Designing a minibinder against platypus phospholipase A2

A valine on a surface loop, with a proline beside it, marks the middle of this site on phospholipase A2 from the platypus, Ornithorhynchus anatinus. A helical minibinder of 92 residues lay across it. All structures and outcomes here are model predictions, and experiments might show something different.

Target sequence: PKGLVQWVIVVQGSIYELRNMVQESTGQPAVPNYSTYGCYCSSARRGLPLDETDRCCHNHKCCHSQIRNCKLNSTYSYSFWDGIIRCISEDPCEQQLCQCDKIATYCMTHSLASYNKLYRYYPTQECVGAKMECKETLDLSASP

Starting binder: GIEYVKAVLAEKAGYFSEEDVAELNALLSKYDALAQQNKATDDEDEKERLDLQIFEVTVPLFQLIEAVGDDGVKPLKDALSDYIVANVNWMQ

Predicted structure:
């Protein structure tokens, strides 16, 4: 079968959802346009993000790192209509994974104007500096 | 799998020099070997080392295809992209 068949992904988890979500929202295939880009849309994970798109990926990795008690390869359900992503899954883990991917996807879509083709295949040895750091979110309160 | 990507390359070979076709086949074989090694190990240091090697192969693959500058090779780009998504954690 072809088309939008999403295989049950016991081992792969959310990697297919993110690929599809990015393509649907940005209009560009996620690979290679966002898989070897800059310092954070790649495996380098160090230095300052190069631009807006690279910051999307930096923040995406940080979003995933804050998810606890959850397999990061879990699958989730979402819909895409008229530019709007809705995370449908009721499971808290799946919802958190989907939200991280949704935020990154919107970030990438909103950063398309500054997307730099020269960064698409960025050499990892040029990513120098401190390893990836994630700002802790301020815990403004428990629930109000 | 990799054999599908190589079959698409063979169909699109007319867009490339003989030297570039040979290099693309070699890079595809190296990518697949590295991806399989990455899947076979649980050692995180080894996975990181393999990921860098996979990156070093992935870039010239896409650069050689894109250098053609003709939409006729799009099916090859698409096949390679699908293969990569199926075989590595590209956004992790």
């Amino acid at each position: 079968p072809k088309g939008l068949v999403q295989w049950v992904i016991v081992v792969q988890g959310s990697i297919y959802e993110l690929r599809n979500m990015v393509q649907e929202s940005t209009g560009q295939p996620a690979v290679p346009n966002y898989s070897t880009y800059g310092c954070y849309c790649s495996s380098a994970r160090r230095g300052l993000p190069l631009d807006e798109t690279d910051r999307c990926c930096h923040n995406h990795k940080c979003c995933h790192s804050q998810i606890r008690n959850c397999k990061l390869n879990s699958t989730y359900s979402y819909s895409f209509w008229d530019g709007i992503i809705r995370c449908i899954s009721e499971d808290p883990c799946e919802q958190q994974l989907c939200q991280c991917d949704k935020i990154a996807t919107y970030c990438m879509t909103h950063s398309l104007a500054s997307y730099n083709k020269l960064y698409r295949y960025y050499p990892t040895q040029e990513c120098v500096g401190a390893k990836m750091e994630c700002k802790e979110t301020l815990d403004l309160s428990a629930s109000p | 799998g990799i054999e599908y990507v190589k079959a698409v390359l063979a169909e699109k070979a007319g867009y490339f020099s003989e030297e570039d076709v040979a290099e693309l086949n070699a890079l595809l074989s190296k990518y697949d070997a590295l991806a399989q090694q990455n899947k076979a190990t649980d050692d995180e240091d080894e996975k990181e080392r393999l990921d860098l090697q996979i990156f070093e192969v992935t870039v010239p693959l896409f650069q050689l295809i894109e250098a053609v500058g003709d939409d006729g090779v799009k099916p090859l780009k698409d096949a390679l992209s699908d293969y990569i998504v199926a075989n590595v954690n590209w956004m992790q």

The binder's third helix ran past target Thr36, Tyr121 and Thr124, its fourth helix crossed target Val31 and Arg19, and its tail reached target Ile15 and Leu18. Every mutation was in the binder, and each variant was compared with the parent sequence, meaning the best design up to then.

Variant 1. The short version for valine 85 to leucine with methionine 91 to glutamine: likely worse binding. Val85, on the fourth helix, had rested against target Tyr16, Arg19 and Val31, and Met91, in the tail, against target Leu18. No reliable complex emerged, so neither mutation could be singled out.

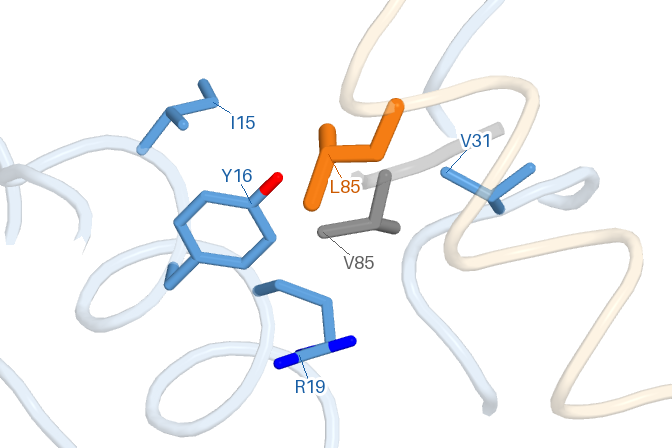
Valine 85 to leucine near target Tyr16, Arg19 and Val31, with the old side chain gray, the new one orange and target residues blue. Throughout, dashed lines are the polar contacts of just the one model drawn; only those that persist from model to model count as bonds in the text.

Variant 2. Swapping serine 81 to arginine gave a much weaker predicted binder. This fourth-helix serine had touched target Val31 and hydrogen-bonded to its backbone. With arginine the binder could not be placed confidently, perhaps because a long, charged side chain did not fit so close to the valine.

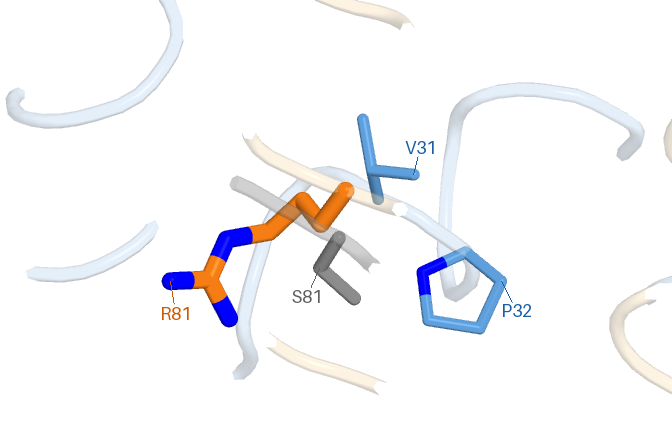
Serine 81 to arginine near target Val31 and Pro32.

Variant 3. Binding-wise, glutamate 56 to aspartate with serine 81 to alanine was predicted to be an improvement. Ala81 gave up the hydrogen bond but stayed against target Val31, a plausible partner for a methyl group. Position 56, on the third helix, made no consistent contact in either form here. The credit could not be divided, and both mutations were carried forward.

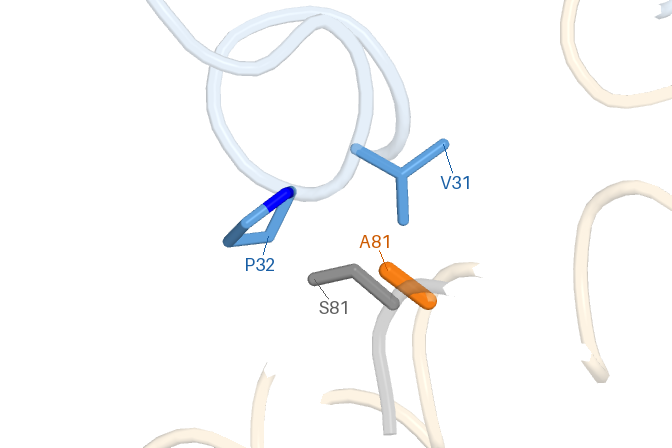
Serine 81 to alanine near target Val31 and Pro32.

Variant 4. In the modelled complex, leucine 52 to serine with alanine 81 to tryptophan sharply reduced affinity. Leu52, on the third helix, had covered target Ser43 and Thr124. No dependable pose remained, and either losing that cover or crowding target Val31 with an indole could have been responsible.

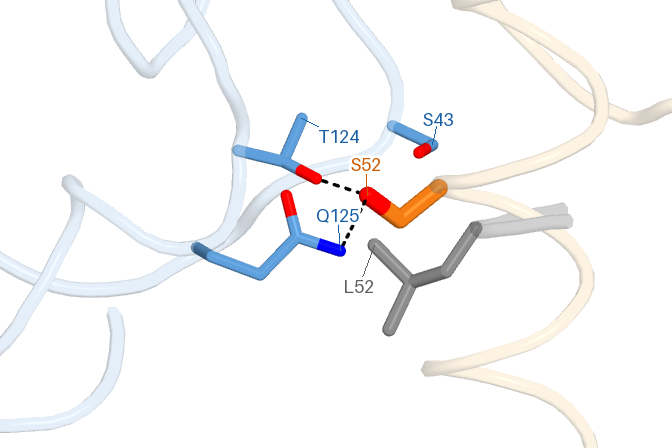
Leucine 52 to serine near target Ser43, Thr124 and Gln125.

Variant 5. For phenylalanine 55 to aspartate, predicted binding improved greatly. The third-helix ring had lain against target Thr36, Ser42 and Thr124. Aspartate kept the Thr36 contact and hydrogen-bonded to both the side chain and backbone of target Ser43, while the backbone of binder Asp51 also bonded to that serine. This hydroxyl-rich patch apparently suited a compact acceptor better than an aromatic ring. Asp55 joined the parent sequence.

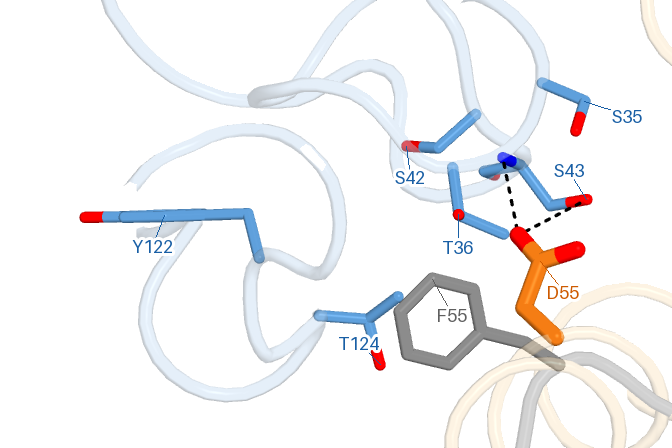
Phenylalanine 55 to aspartate near target Thr36, Ser42, Ser43 and Thr124.

Variant 6. The verdict on alanine 81 to tryptophan with methionine 91 to glutamine: likely far worse binding. Ala81 had met target Val31, and Met91 now lay against target Ile15, Leu18 and His60. The variant had no trustworthy pose. Bulk at 81 was again a suspect, though not tested alone.

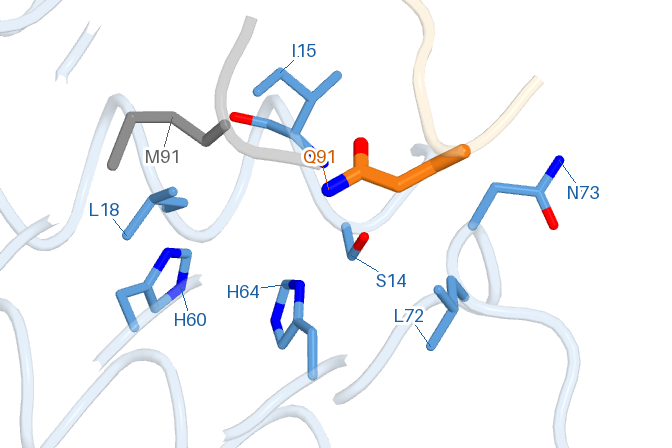
Methionine 91 to glutamine, overlaid on the earlier design's pose, near target Ile15, Leu18 and His60.

Variant 7. Changing aspartate 55 to histidine left a weaker predicted binder. Histidine touched target Thr36, Ser42 and Thr124, as phenylalanine had, and bonded to the backbone of target Tyr122. However, the aspartate's bonds to target Ser43 vanished, as did the salt bridge from binder Glu66 to target Arg120. Even a polar ring seemed a poor substitute for the carboxylate.

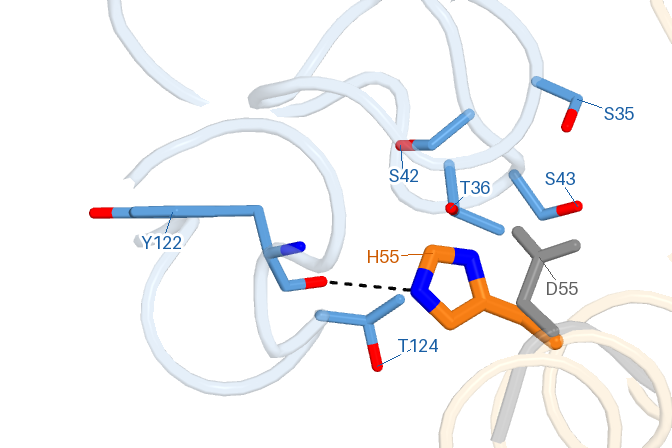
Aspartate 55 to histidine near target Thr36, Ser43, Tyr122 and Thr124.

Variant 8. Computed binding was essentially unchanged by valine 59 to proline with methionine 91 to glutamine. Proline kept the valine's contacts with target Thr36 and Tyr121, although it usually strains a helix. Gln91 only grazed target Ile15, Leu18 and nearby residues, while binder Thr58 gained contact with target Thr36. Gains and losses may have cancelled, and neither mutation was kept.

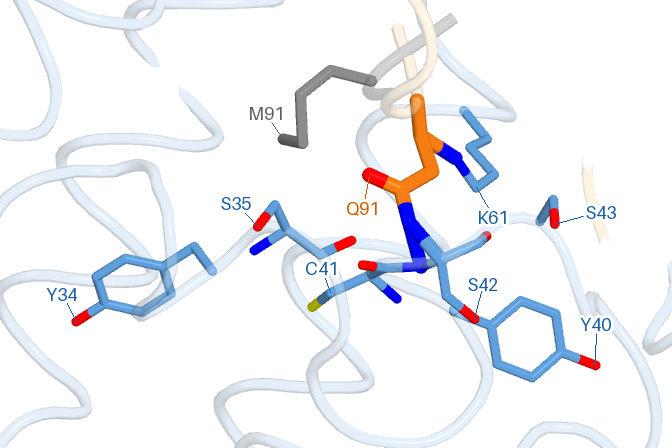
Methionine 91 to glutamine near target Tyr34, Tyr40 and Lys61.

Variant 9. Phenylalanine 62 to tyrosine with glutamate 66 to serine was predicted to be strongly affinity-reducing. Both sat on the third helix. Tyr62 retained target Pro32 and Tyr121 but lost Val31. Ser66 lacked the glutamate's salt bridge to target Arg120 and hydrogen bond to target Tyr121. Either loss could have mattered.

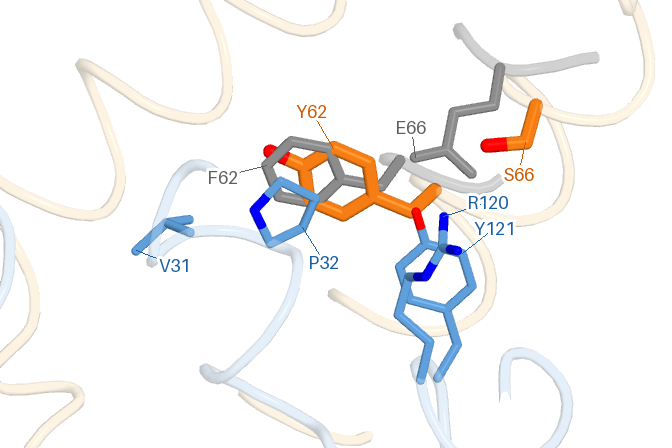
Phenylalanine 62 to tyrosine and glutamate 66 to serine near target Val31, Pro32, Arg120 and Tyr121.

Variant 10. With aspartate 56 to methionine and glutamate 66 to leucine, binding probably deteriorated a great deal. In this model of the parent sequence, Asp56 hydrogen-bonded to target Thr124, whereas methionine found no lasting partner. Leu66 still touched target Tyr121 but could not bond to it or pair with target Arg120. Nonpolar contact apparently did not replace these polar links.

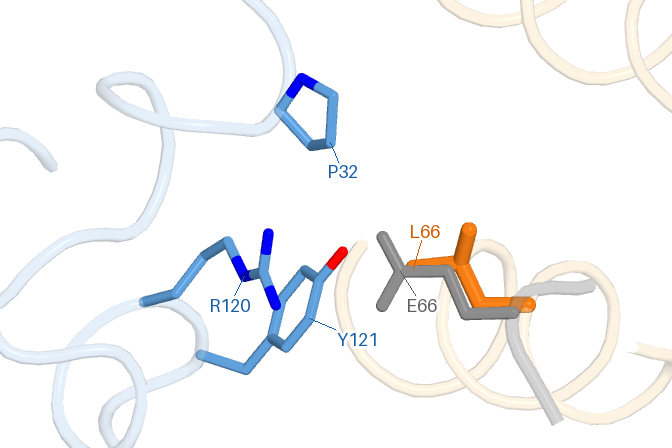
Glutamate 66 to leucine near target Arg120 and Tyr121.

Variant 11. In short, phenylalanine 62 to leucine likely meant far worse binding. Leucine reached target Pro32 and Tyr121 but not Val31, and binder Val85 lost that valine too. As a lone mutation, it suggested that hydrophobicity was not enough and that the phenyl ring's reach was needed to span these residues.

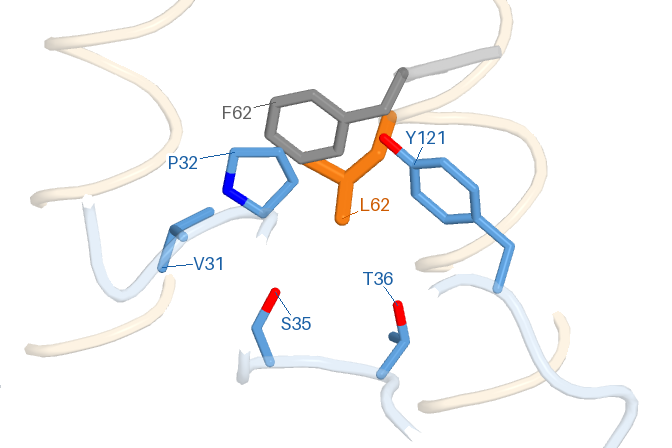
Phenylalanine 62 to leucine near target Val31, Pro32 and Tyr121.

Variant 12. Introducing glutamate 66 to arginine and aspartate 82 to tyrosine produced a far weaker binder in the prediction. Glu66 had paired with target Arg120, and Asp82, on the fourth helix, with target Arg19. No convincing pose was found, plausibly because both acids were gone and a positive charge now stood where Arg120 had its partner.

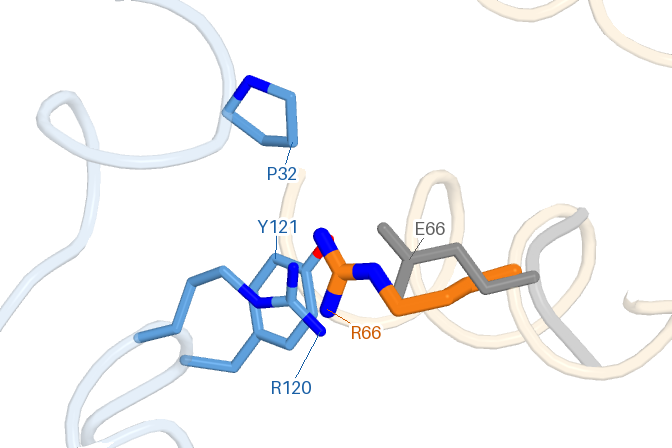
Glutamate 66 to arginine, overlaid on the earlier design's pose, near target Arg120 and Tyr121.

Variant 13. Predicted binding was impaired by alanine 81 to isoleucine. The larger side chain added target Pro32 to its Val31 contact, but binder Phe62 lost target Val31, binder Asp82 lost target Arg19, and binder Asp51 lost its bond to target Ser43. The extra bulk seemed to shift the binder at a cost exceeding the local gain.

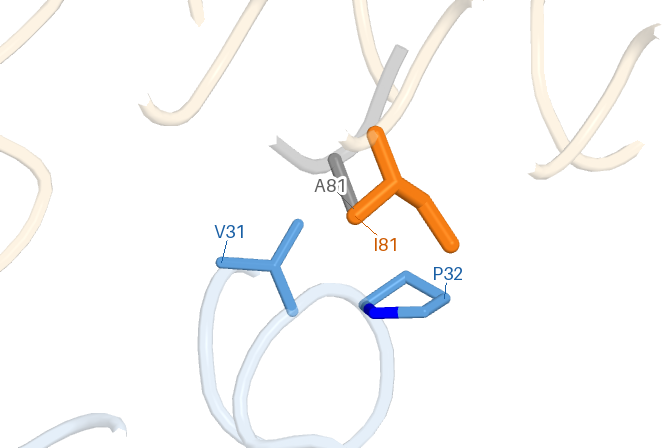
Alanine 81 to isoleucine near target Val31 and Pro32.

Variant 14. For the modelled complex, alanine 81 to tryptophan with tryptophan 90 to glutamine was a large loss of affinity. Trp90, in the tail, had spread over target Ile15, Ala30, Val31 and Ser35. The pose became uncertain. Removing that broad ring was probably costly, but Trp81 had already accompanied other large losses, so its share was unknown.

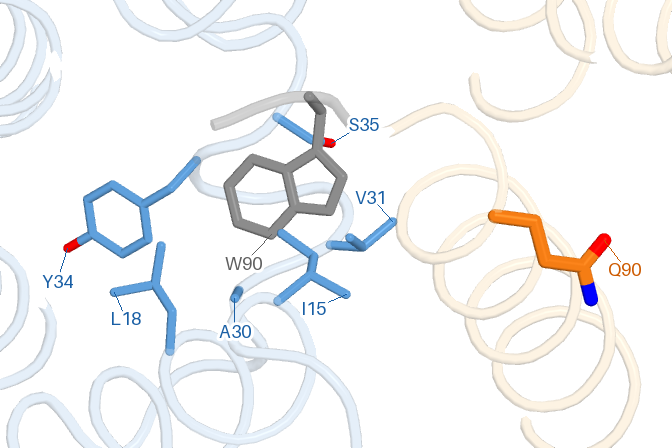
Tryptophan 90 to glutamine, overlaid on the earlier design's pose, near target Ile15, Ala30, Val31 and Ser35.

Variant 15. For aspartate 51 to asparagine with glutamate 66 to threonine, binding probably declined steeply. Asn51, on the third helix, lost the backbone bond to target Ser43. Thr66 only brushed target Tyr121 and had no charge to offer target Arg120. The result fitted a need for glutamate at 66, without isolating it.

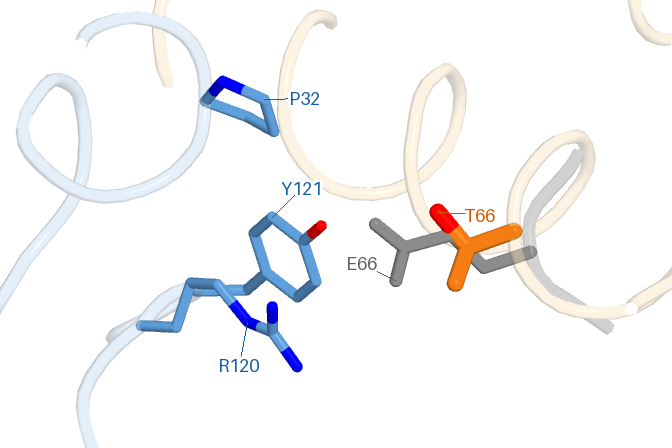
Glutamate 66 to threonine near target Arg120 and Tyr121.

Variant 16. The short version for tyrosine 31 to leucine with methionine 91 to phenylalanine: likely better binding. Phe91 kept the methionine's contacts with target Ile15, Leu18 and His60, added target His64, and bonded through its backbone to target Lys61. An aromatic ring plausibly filled this patch better. Binder position 31, on the second helix, made no steady contact before or after, though an indirect effect remained possible. Both mutations were carried forward.

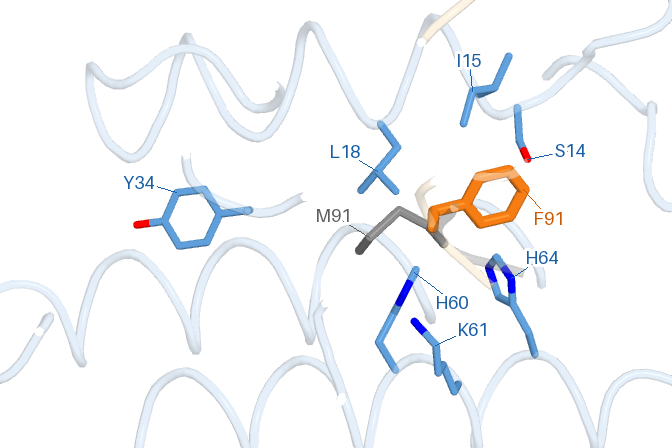
Methionine 91 to phenylalanine near target Ile15, Leu18, His60 and His64.

Variant 17. With glutamate 48 to threonine and alanine 86 to isoleucine swapped in, the binder was predicted to bind much like the parent sequence. Position 48, on the third helix, lost a faint touch with target Lys131, while Ile86, on the fourth, made firmer contact with target Tyr16. The added packing brought no evident net benefit, and neither mutation was retained.

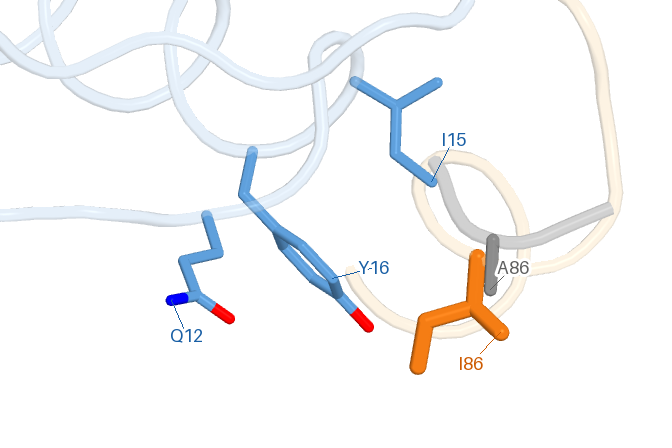
Alanine 86 to isoleucine near target Gln12, Ile15 and Tyr16.

Variant 18. Binding-wise, phenylalanine 62 to valine with aspartate 82 to valine was severely impaired in the model. Val62 kept only target Tyr121, losing Val31 and Pro32, and Val82 could not form the salt bridge to target Arg19. The shortened reach at 62 echoed the leucine result, though the missing charge may also have contributed.

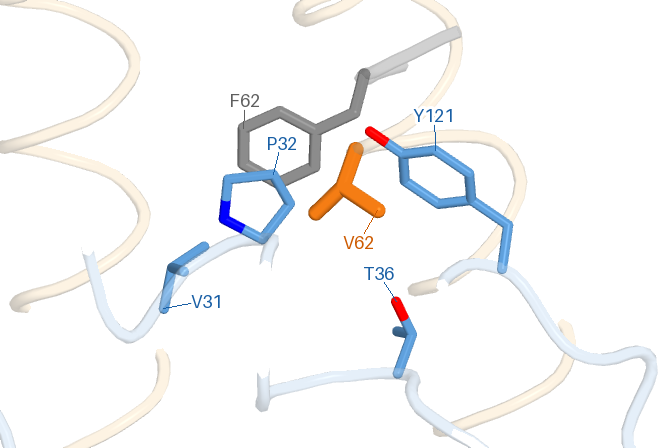
Phenylalanine 62 to valine near target Val31, Pro32 and Tyr121.

Variant 19. Glutamine 63 to leucine with valine 85 to aspartate was computed to reduce affinity heavily. Leu63, on the third helix, touched target Tyr121 as glutamine had. Asp85 gained a salt bridge to target Arg19 and touched target Val31 but left Tyr16, while binder Asp82 lost its own bridge and binder Phe62 lost target Val31. The new acid seemed merely to take over an existing pairing while putting charge beside a nonpolar surface.

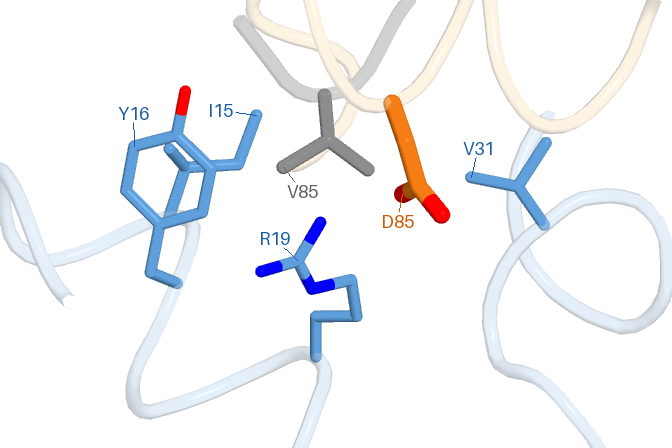
Valine 85 to aspartate near target Tyr16, Arg19 and Val31.

The best design was variant 16, with a confidently modelled interface and far better predicted binding than the start. It carried Leu31, Asp55, Asp56, Ala81 and Phe91.

Final binder: GIEYVKAVLAEKAGYFSEEDVAELNALLSKLDALAQQNKATDDEDEKERLDLQIDDVTVPLFQLIEAVGDDGVKPLKDALADYIVANVNWFQ

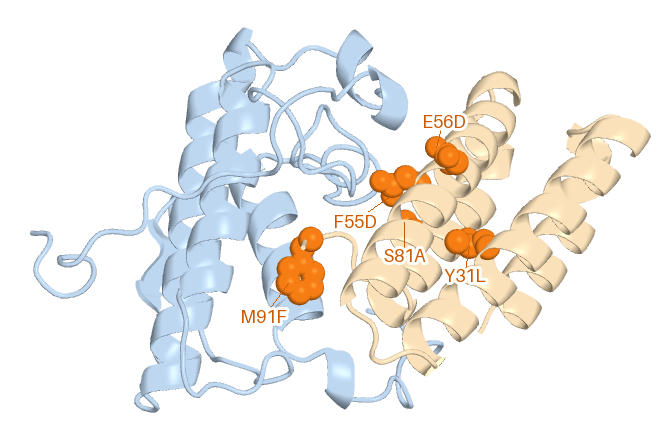
The final complex, with the target pale blue, the binder pale orange and side chains that differ from the start as orange spheres.

The predictions favored a nonpolar center flanked by acids. Around target Val31, Pro32 and Tyr121, they preferred phenylalanine at binder position 62 and a small residue such as alanine at 81, with Val59 and Ile84 adding contact. At 55 they clearly favored aspartate, bonded to target Ser43. Binder Glu66 and Asp82 appeared worth keeping opposite target Arg120 and Arg19, although neither was mutated alone. The same caveat applied to binder Leu52, Val85 and the aromatic tail, where Trp90 and Phe91 covered target Ile15 and Leu18. The models argued against bulk at 81, rings at 55, smaller aliphatic residues at 62, and added contacts that displaced existing ones.